# Shaping a minibinder against a DUF968 domain

A tryptophan, set in a helix beside a cysteine, was the most distinctive residue of the site studied here. The target was a DUF968 domain-containing protein from Xanthobacteraceae, possibly a single domain of it, and the binder was a helical miniprotein of 64 residues.

Target sequence: MRGMSRPMRIVRPATAFAAAPPKGKRRPRRLHQQHLKFIRSLPCCVCGSRKQVESAHVRMASAFHGKRETGGAERPSDEWTVPLCRRHHQDDPQAQHRIGEEAFWALHRIDPFVLALALWCATGDEDRAEAIITETRARAAR

Starting binder: QDPLITLIIEILEDLMRANGMDPDDEITEEDPEIAARGDSEEALFMRFRGLLLLLLRQLRRQQQ

Folding the sequences together gives this model.
């Protein structure tokens, strides 16, 4: 031991370490489902619509390097999600799925890493999460 | 002052304190012995702590 006290057993946030339990100890997968459901309950971070809001995974680091799809898991963990309505996520000509993540987030002037992490930290707290989205949209509009 | 960044900083500080982390700690690489454990609970905790500290430092710089 290095002679300094390690942190005591610490209650982690509900969403921390939710991607997969270690072998030999199983943890409920409800934490992933709870966060994704929470994200889908929020307004679209681009337009504020509550219609058909989806949990859009942030994969930009993989897109940025152009090779991360080949690594292992094809999907980032569920804490890296943001609310996008189906229109902005998939259907519009400038939807994320049509123009790509990097172009989409640049177009809307939103940092999806900061947004996703902030929403993960606020999971279950609807008032804080909606304030984050309101300020994100206001910042993008400036 | 950017109201979004102020709000996120407050949320991150609250989260760190609720988990026994000090928001003003130095950013350190994982202890090599802990890193060798891979996906142990302690190794995952240290990586999570590091990500939060990096994000918090970036956000605090934006407010200066």
């Amino acid at each position: 031991m290095r002679g300094m006290s390690r942190p005591m057993r610490i209650v982690r946030p509900a969403t921390a370490f939710a991607a997969a339990p270690p072998k030999g100890k199983r943890r409920p997968r409800r934490l992933h489902q709870q966060h994704l459901k929470f994200i889908r309950s929020l307004p679209c971070c681009v337009c504020g619509s509550r219609k058909q809001v989806e949990s859009a995974h942030v994969r930009m680091a993989s897109a940025f390097h152009g090779k991360r799809e080949t690594g292992g898991a094809e999907r980032p963990s569920d804490e890296w999600t943001v609310p996008l309505c189906r229109r902005h996520h998939q259907d519009d000509p400038q939807a994320q799925h049509r123009i790509g993540e990097e172009a989409f987030w640049a177009l809307h002037r939103i940092d999806p890493f900061v947004l996703a992490l902030a929403l993960w930290c606020a999971t279950g707290d609807e008032d804080r999460a909606e304030a984050i989205i309101t300020e994100t949209r206001a910042r993008a509009a400036r | 002052q950017d109201p979004l960044i102020t709000l996120i900083i407050e949320i991150l500080e609250d989260l760190m304190r609720a988990n026994g982390m000090d928001p003003d700690d130095e950013i350190t690489e994982e202890d090599p012995e802990i890193a060798a454990r891979g996906d142990s609970e302690e190794a995952l905790f240290m990586r999570f702590r590091g990500l939060l500290l990096l994000l918090l430092r970036q956000l605090r710089r934006q407010q200066q």

All structures and effects on binding were computed, and none was measured. Each design was made from the best binder so far, called the template, and compared with it. The starting binder had no reliably modelled position on the target, so its contacts were unknown.

## The binder's N-terminal end and helices 1 and 3

L4→K/L44→Y, in helices 1 and 3 respectively, was predicted to weaken binding. Two leucines gave way to a charged and an aromatic side chain. Neither version had a dependable pose, and the two effects could not be separated.

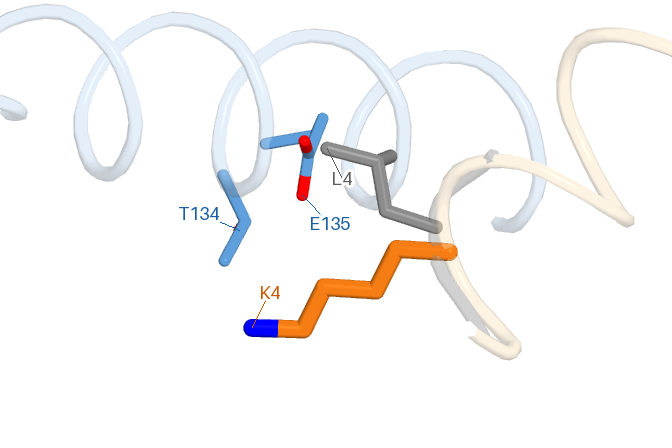
L4→K near target T134 and E135, with the old side chain in gray, the new one in orange and target residues in blue. Dashes in these pictures mark polar contacts in a single prediction; only those that persist from model to model count as bonds in the text.

F48→Y, in helix 3, was predicted to be neutral. Adding a hydroxyl to the ring left the binder's placement unresolved, and the template kept its phenylalanine.

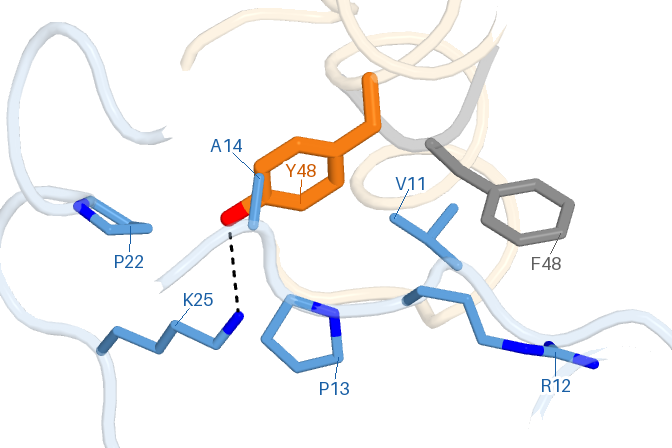
F48→Y with target V11, R12, P13, A14, P22 and K25.

L4→F/I11→S came out behind in the prediction. One aliphatic side chain of helix 1 became bulkier and another became small and polar. Either could have spoiled a hydrophobic face, but there were no trustworthy contacts to check.

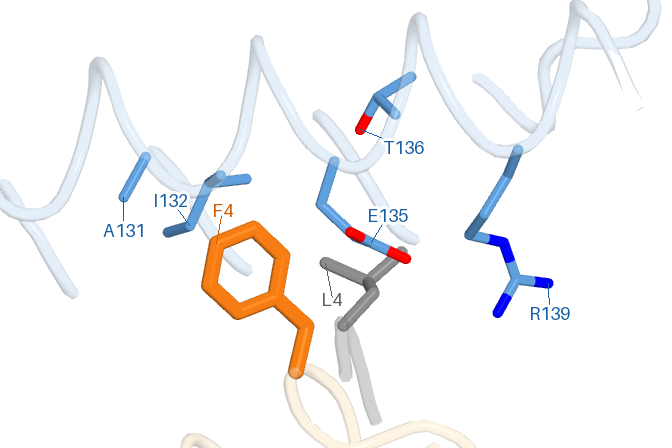
L4→F with target A131, I132, E135, T136 and R139.

P3→Y was predicted to be deleterious. Proline often suits the first turn of a helix, so helix 1 may have lost a good starting residue. The pose stayed uncertain.

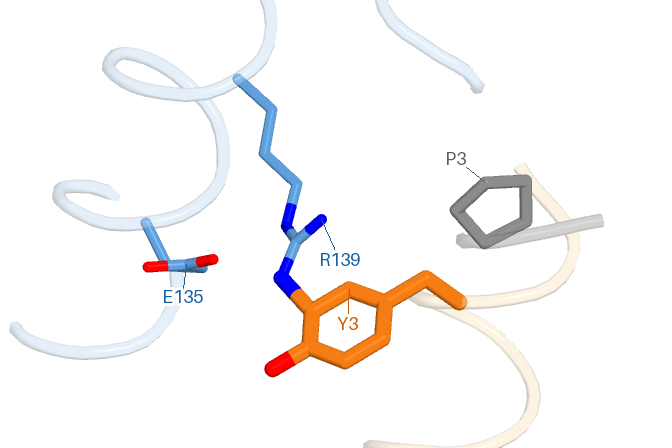
P3→Y with target E135 and R139.

With F48→V, predicted binding weakened. Valine is short, branched near the backbone and a poor helix former, which might explain why it cost something where tyrosine had not. No reliable contacts supported that inference.

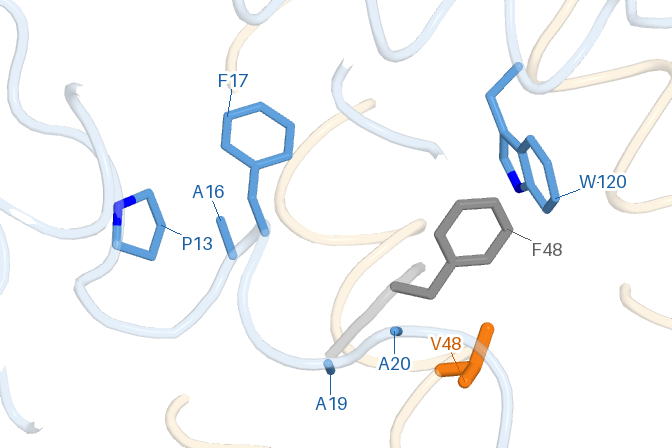
F48→V with target P13, A16, F17, A19, A20 and W120.

D2→Q, in the loop before helix 1, fell behind the template in the prediction. It removed a negative charge of the kind that can stabilize a helix's N-terminal end, though the unsettled pose left the cause open.

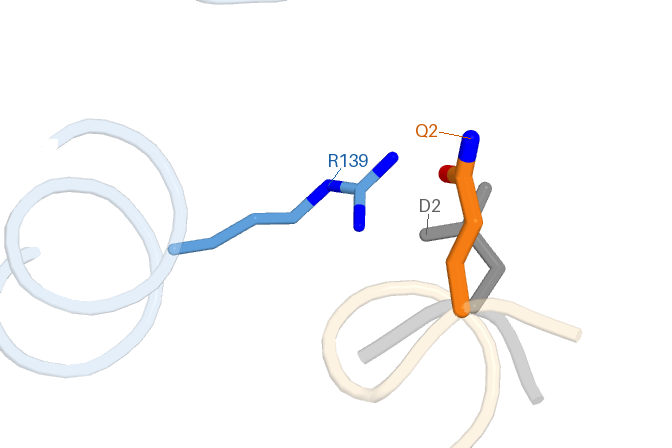
D2→Q with target R139.

L44→Q made no clear difference to predicted binding. This design could be placed on the target, with the glutamine resting against target P21. That contact brought no net advantage, and the change was not kept.

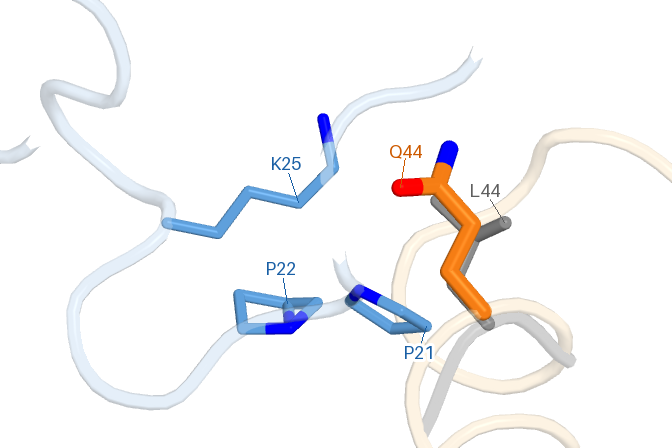
L44→Q with target P21, P22 and K25.

N19→H, toward the far end of helix 1, came out level in the prediction. Exchanging an amide for a polar ring left the binder without a well-defined position.

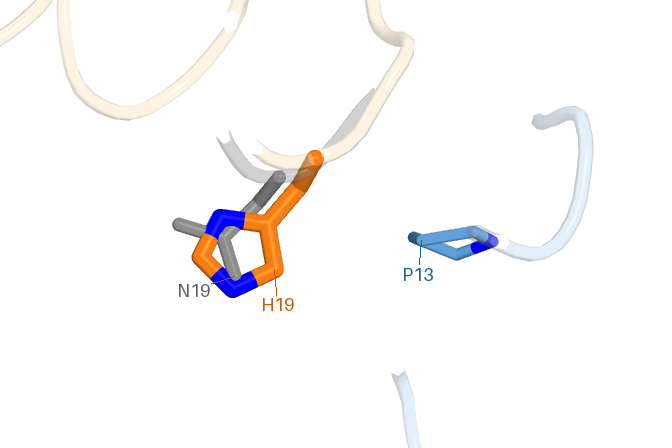
N19→H with target P13.

D2→G was predicted to weaken binding. The pose again offered no explanation. However, both glycine and glutamine had now fallen short, suggesting that aspartate's charge or shape mattered here.

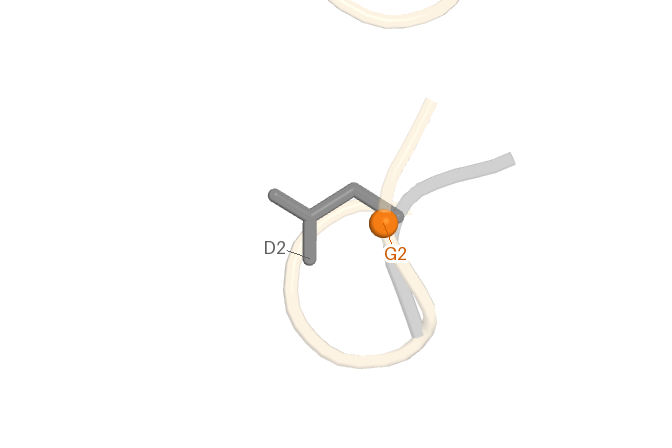
D2→G, with no target residue close enough to be drawn.

## Helices 3 and 1 along the target's N-terminal stretch and nearby surfaces

L54→R, in helix 3, was predicted to strengthen binding, and this design became the template. The binder now had a defined pose, in which the arginine only grazed target F64, H65 and G66. So light a contact hardly explained the gain. A charge in place of a leucine may have helped define which face of the helix turned toward the target.

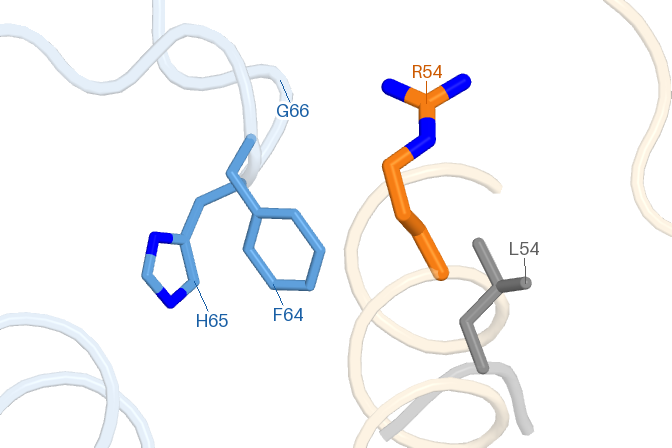
L54→R with target F64, H65 and G66.

N19→W came out behind in the prediction. The asparagine had brushed target R9, I10 and V11, whereas with tryptophan the binder could no longer be placed reliably. The large indole may have been hard to accommodate, given that the smaller histidine had been tolerated on the earlier template.

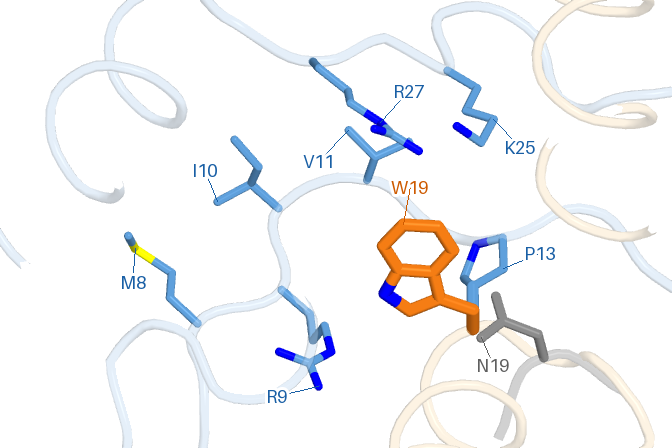
N19→W with target M8, R9, I10, V11, P13, K25 and R27.

F48→M was predicted to strengthen binding greatly and was carried forward. The phenylalanine had lain against target F17. In a shifted pose, methionine instead reached target V11, A16, E79 and W120. Binder L15 also gained contacts with target P13 and F17, and binder M16 with target F17. A long, flexible hydrophobic chain probably fitted this surface better than a rigid ring or a short valine, although tyrosine and valine had been tried on a different template.

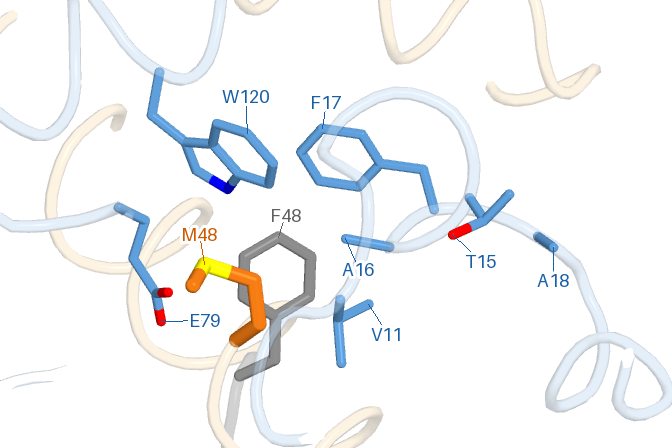
F48→M with target V11, T15, A16, F17, A18, E79 and W120.

## Helix 2 and the middle of helix 1

P32→E, in helix 2, was predicted to be strongly deleterious. Neither residue made lasting contact with the target, so the effect was presumably indirect. As the pose moved, binder L15 lost target P13 and F17, and binder M16 lost target F17. Binder L44 picked up target T15, evidently too little to compensate.

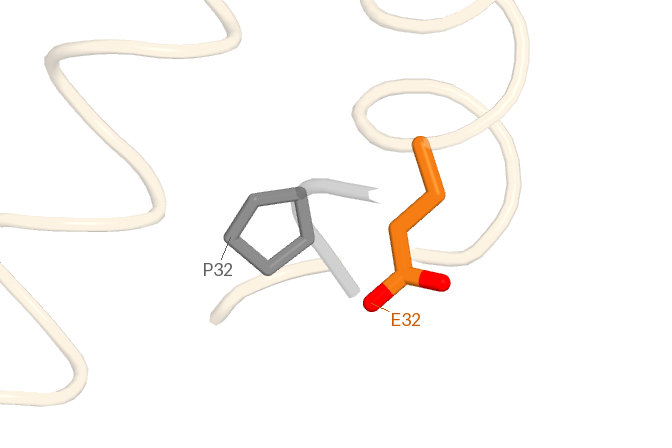
P32→E, with no target residue near enough to show.

I11→A/P32→E came out far behind in the prediction. The isoleucine had fitted against target C121, R128 and I132; alanine kept the first two and met target A122, but no longer reached the third. The pose shifted, bringing binder L12 onto target C121 while binder L15, M16 and N19 lost target P13, F17 and A18, respectively. Because P32→E alone had been so costly, the alanine's own effect was unclear.

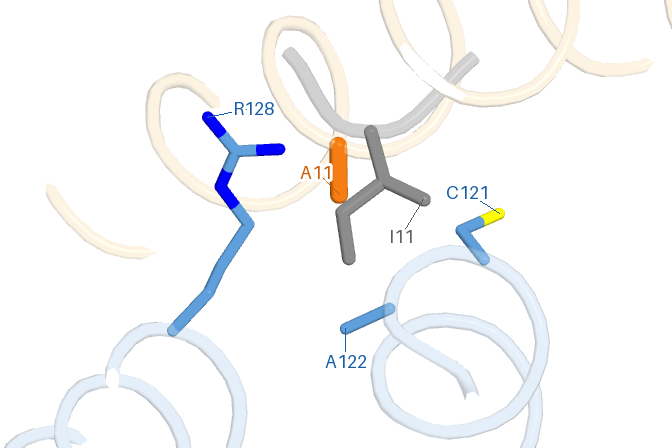
I11→A with target C121, A122 and R128.

L15→Y/P32→E was predicted to be beneficial, and both changes entered the template. The leucine had touched target P13, A14, F17 and C121. Tyrosine lay against target W120 and C121 and formed a hydrogen bond to that tryptophan, while binder position 32 still had no steady partner. In the new pose, binder I11 gained target A122 and binder L12 gained target C121. Binder M16 and N19 released target F17, and the latter also left target A18.

Since P32→E alone had fallen far behind the same template, the improvement pointed to the tyrosine. Its ring and hydroxyl may have anchored helix 1 on the target's helix, making the target's N-terminal stretch dispensable. Whether the glutamate helped or hindered alongside it was not tested.

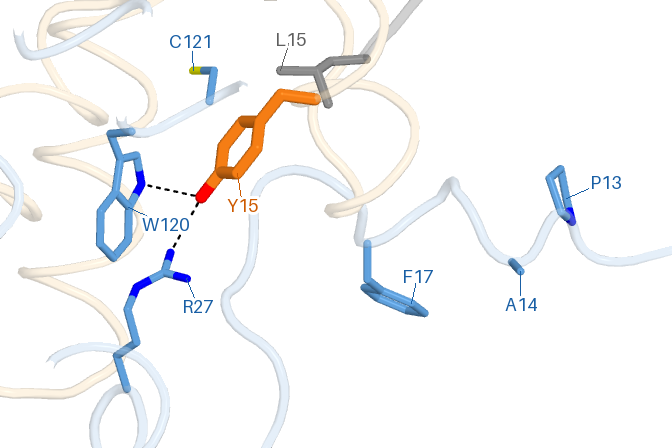
L15→Y with target P13, A14, F17, R27, W120 and C121.

## The tryptophan contact and the surrounding charges

R49→E, in helix 3, weakened predicted binding. Neither side chain held a steady contact with the target, and although the pose moved, the contacts did not explain the cost of reversing this charge.

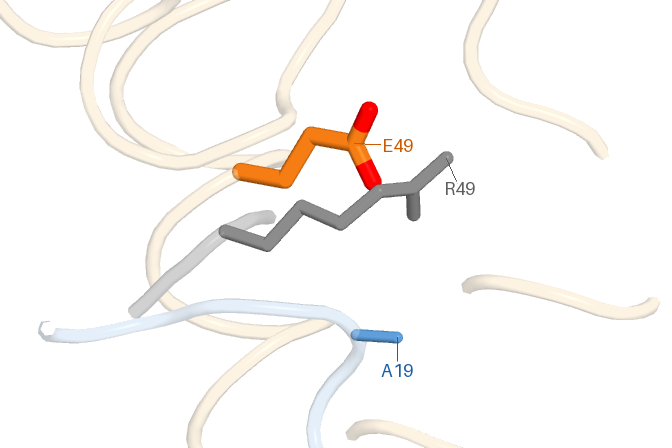
R49→E with target A19.

Y15→F/R49→K came out behind the template in the prediction. Without the hydroxyl, binder position 15 kept target C121 but lost both its hydrogen bond and its packing with target W120. The pose shifted, separating binder L51 from target W80 and binder L52 from target C121. The missing hydroxyl was a plausible cause, as the lysine had no lasting target partner. Still, both designs that replaced binder R49 fell behind, so that change may have contributed.

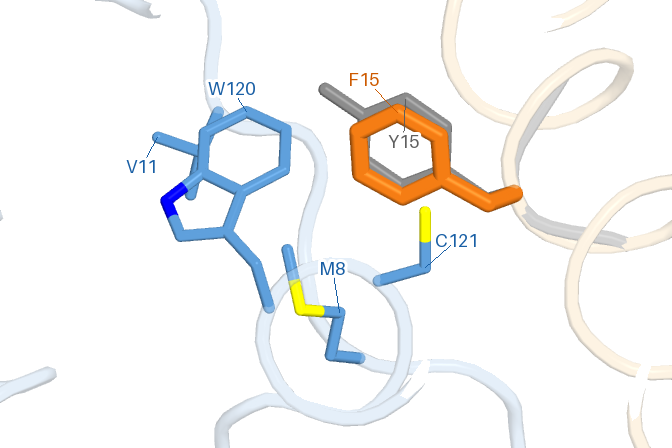
Y15→F with target M8, V11, W120 and C121.

E10→R/M46→I was predicted to be neutral and was not kept. In helix 1, a glutamate that had skimmed target R128 became a positive charge close to that arginine. Binder position 46, in helix 3, had no steady contact either way. Binder Y15 also lost its packing against target W120 as the pose moved, so the contacts did not account for the level result.

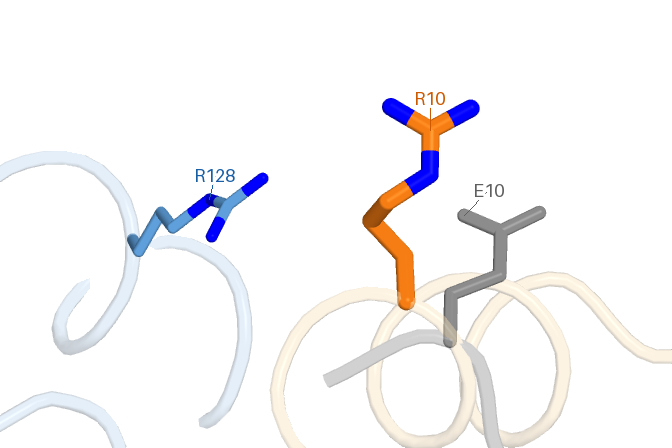
E10→R with target R128.

D14→F/R54→K left predicted binding about the same, and the template stood. The aspartate in helix 1 had formed a salt bridge with target R128, whereas phenylalanine found no stable partner. Binder position 54 by now made no steady contact as either arginine or lysine. A shift in pose brought binder L4 against target T136, perhaps offsetting the lost bridge.

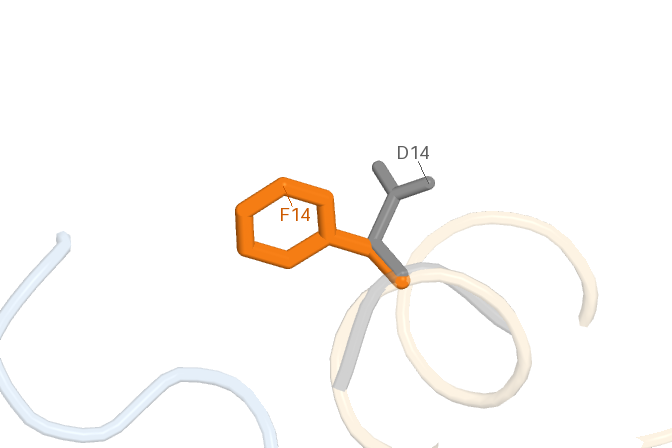
D14→F, with no target residue within drawing range.

## The whole interface

The best design was L15→Y/P32→E/F48→M/L54→R. It came out far ahead of the starting binder in the prediction, with a confidently modelled interface.

Its sequence: QDPLITLIIEILEDYMRANGMDPDDEITEEDEEIAARGDSEEALFMRMRGLLLRLLRQLRRQQQ

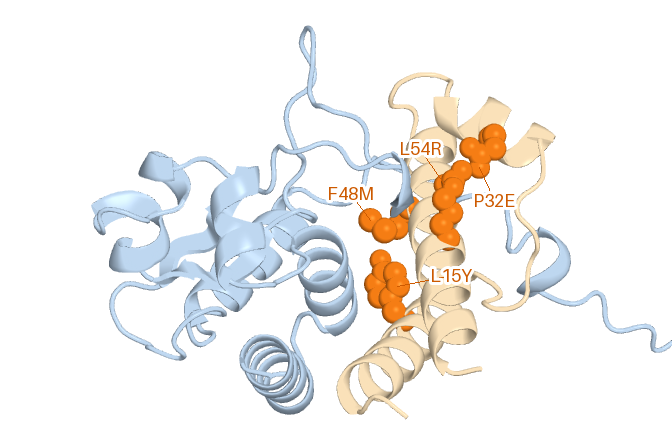
The whole complex, with the target in pale blue, the binder in pale orange and side chains that differ from the start as orange spheres.

The predictions favored a hydrophobic face built from binder helices 1 and 3, with two side chains meeting target W120. These were a tyrosine at position 15, able both to pack and to hydrogen-bond, and a flexible methionine at 48, which also touched target E79 and L117. Aliphatic residues filled out the face. Binder L4, L7, I8, I11 and L12 covered a patch including target A118, C121, A122, A131 and I132, while binder L51, L52 and L55 met target W80, C121, V114 and L117.

At the edges, the modelled complex paired binder acids with target arginines. Binder D2 bridged to target R139 and R142, with neighboring binder P3 against target E135. Binder D14 bridged to target R128, though that pairing appeared dispensable. Binder R47 sat close to the like charge of target R68 and was never varied. Arginine was preferred to leucine at binder position 54 despite lacking a steady contact.

The predictions argued against replacing binder D2 or P3, and against valine at 48, tryptophan at 19, glutamate at 49, or glutamate at 32 without the tyrosine at 15. Less firmly, because those changes came in pairs, they favored keeping large aliphatic side chains at 4 and 11 and the hydroxyl at 15.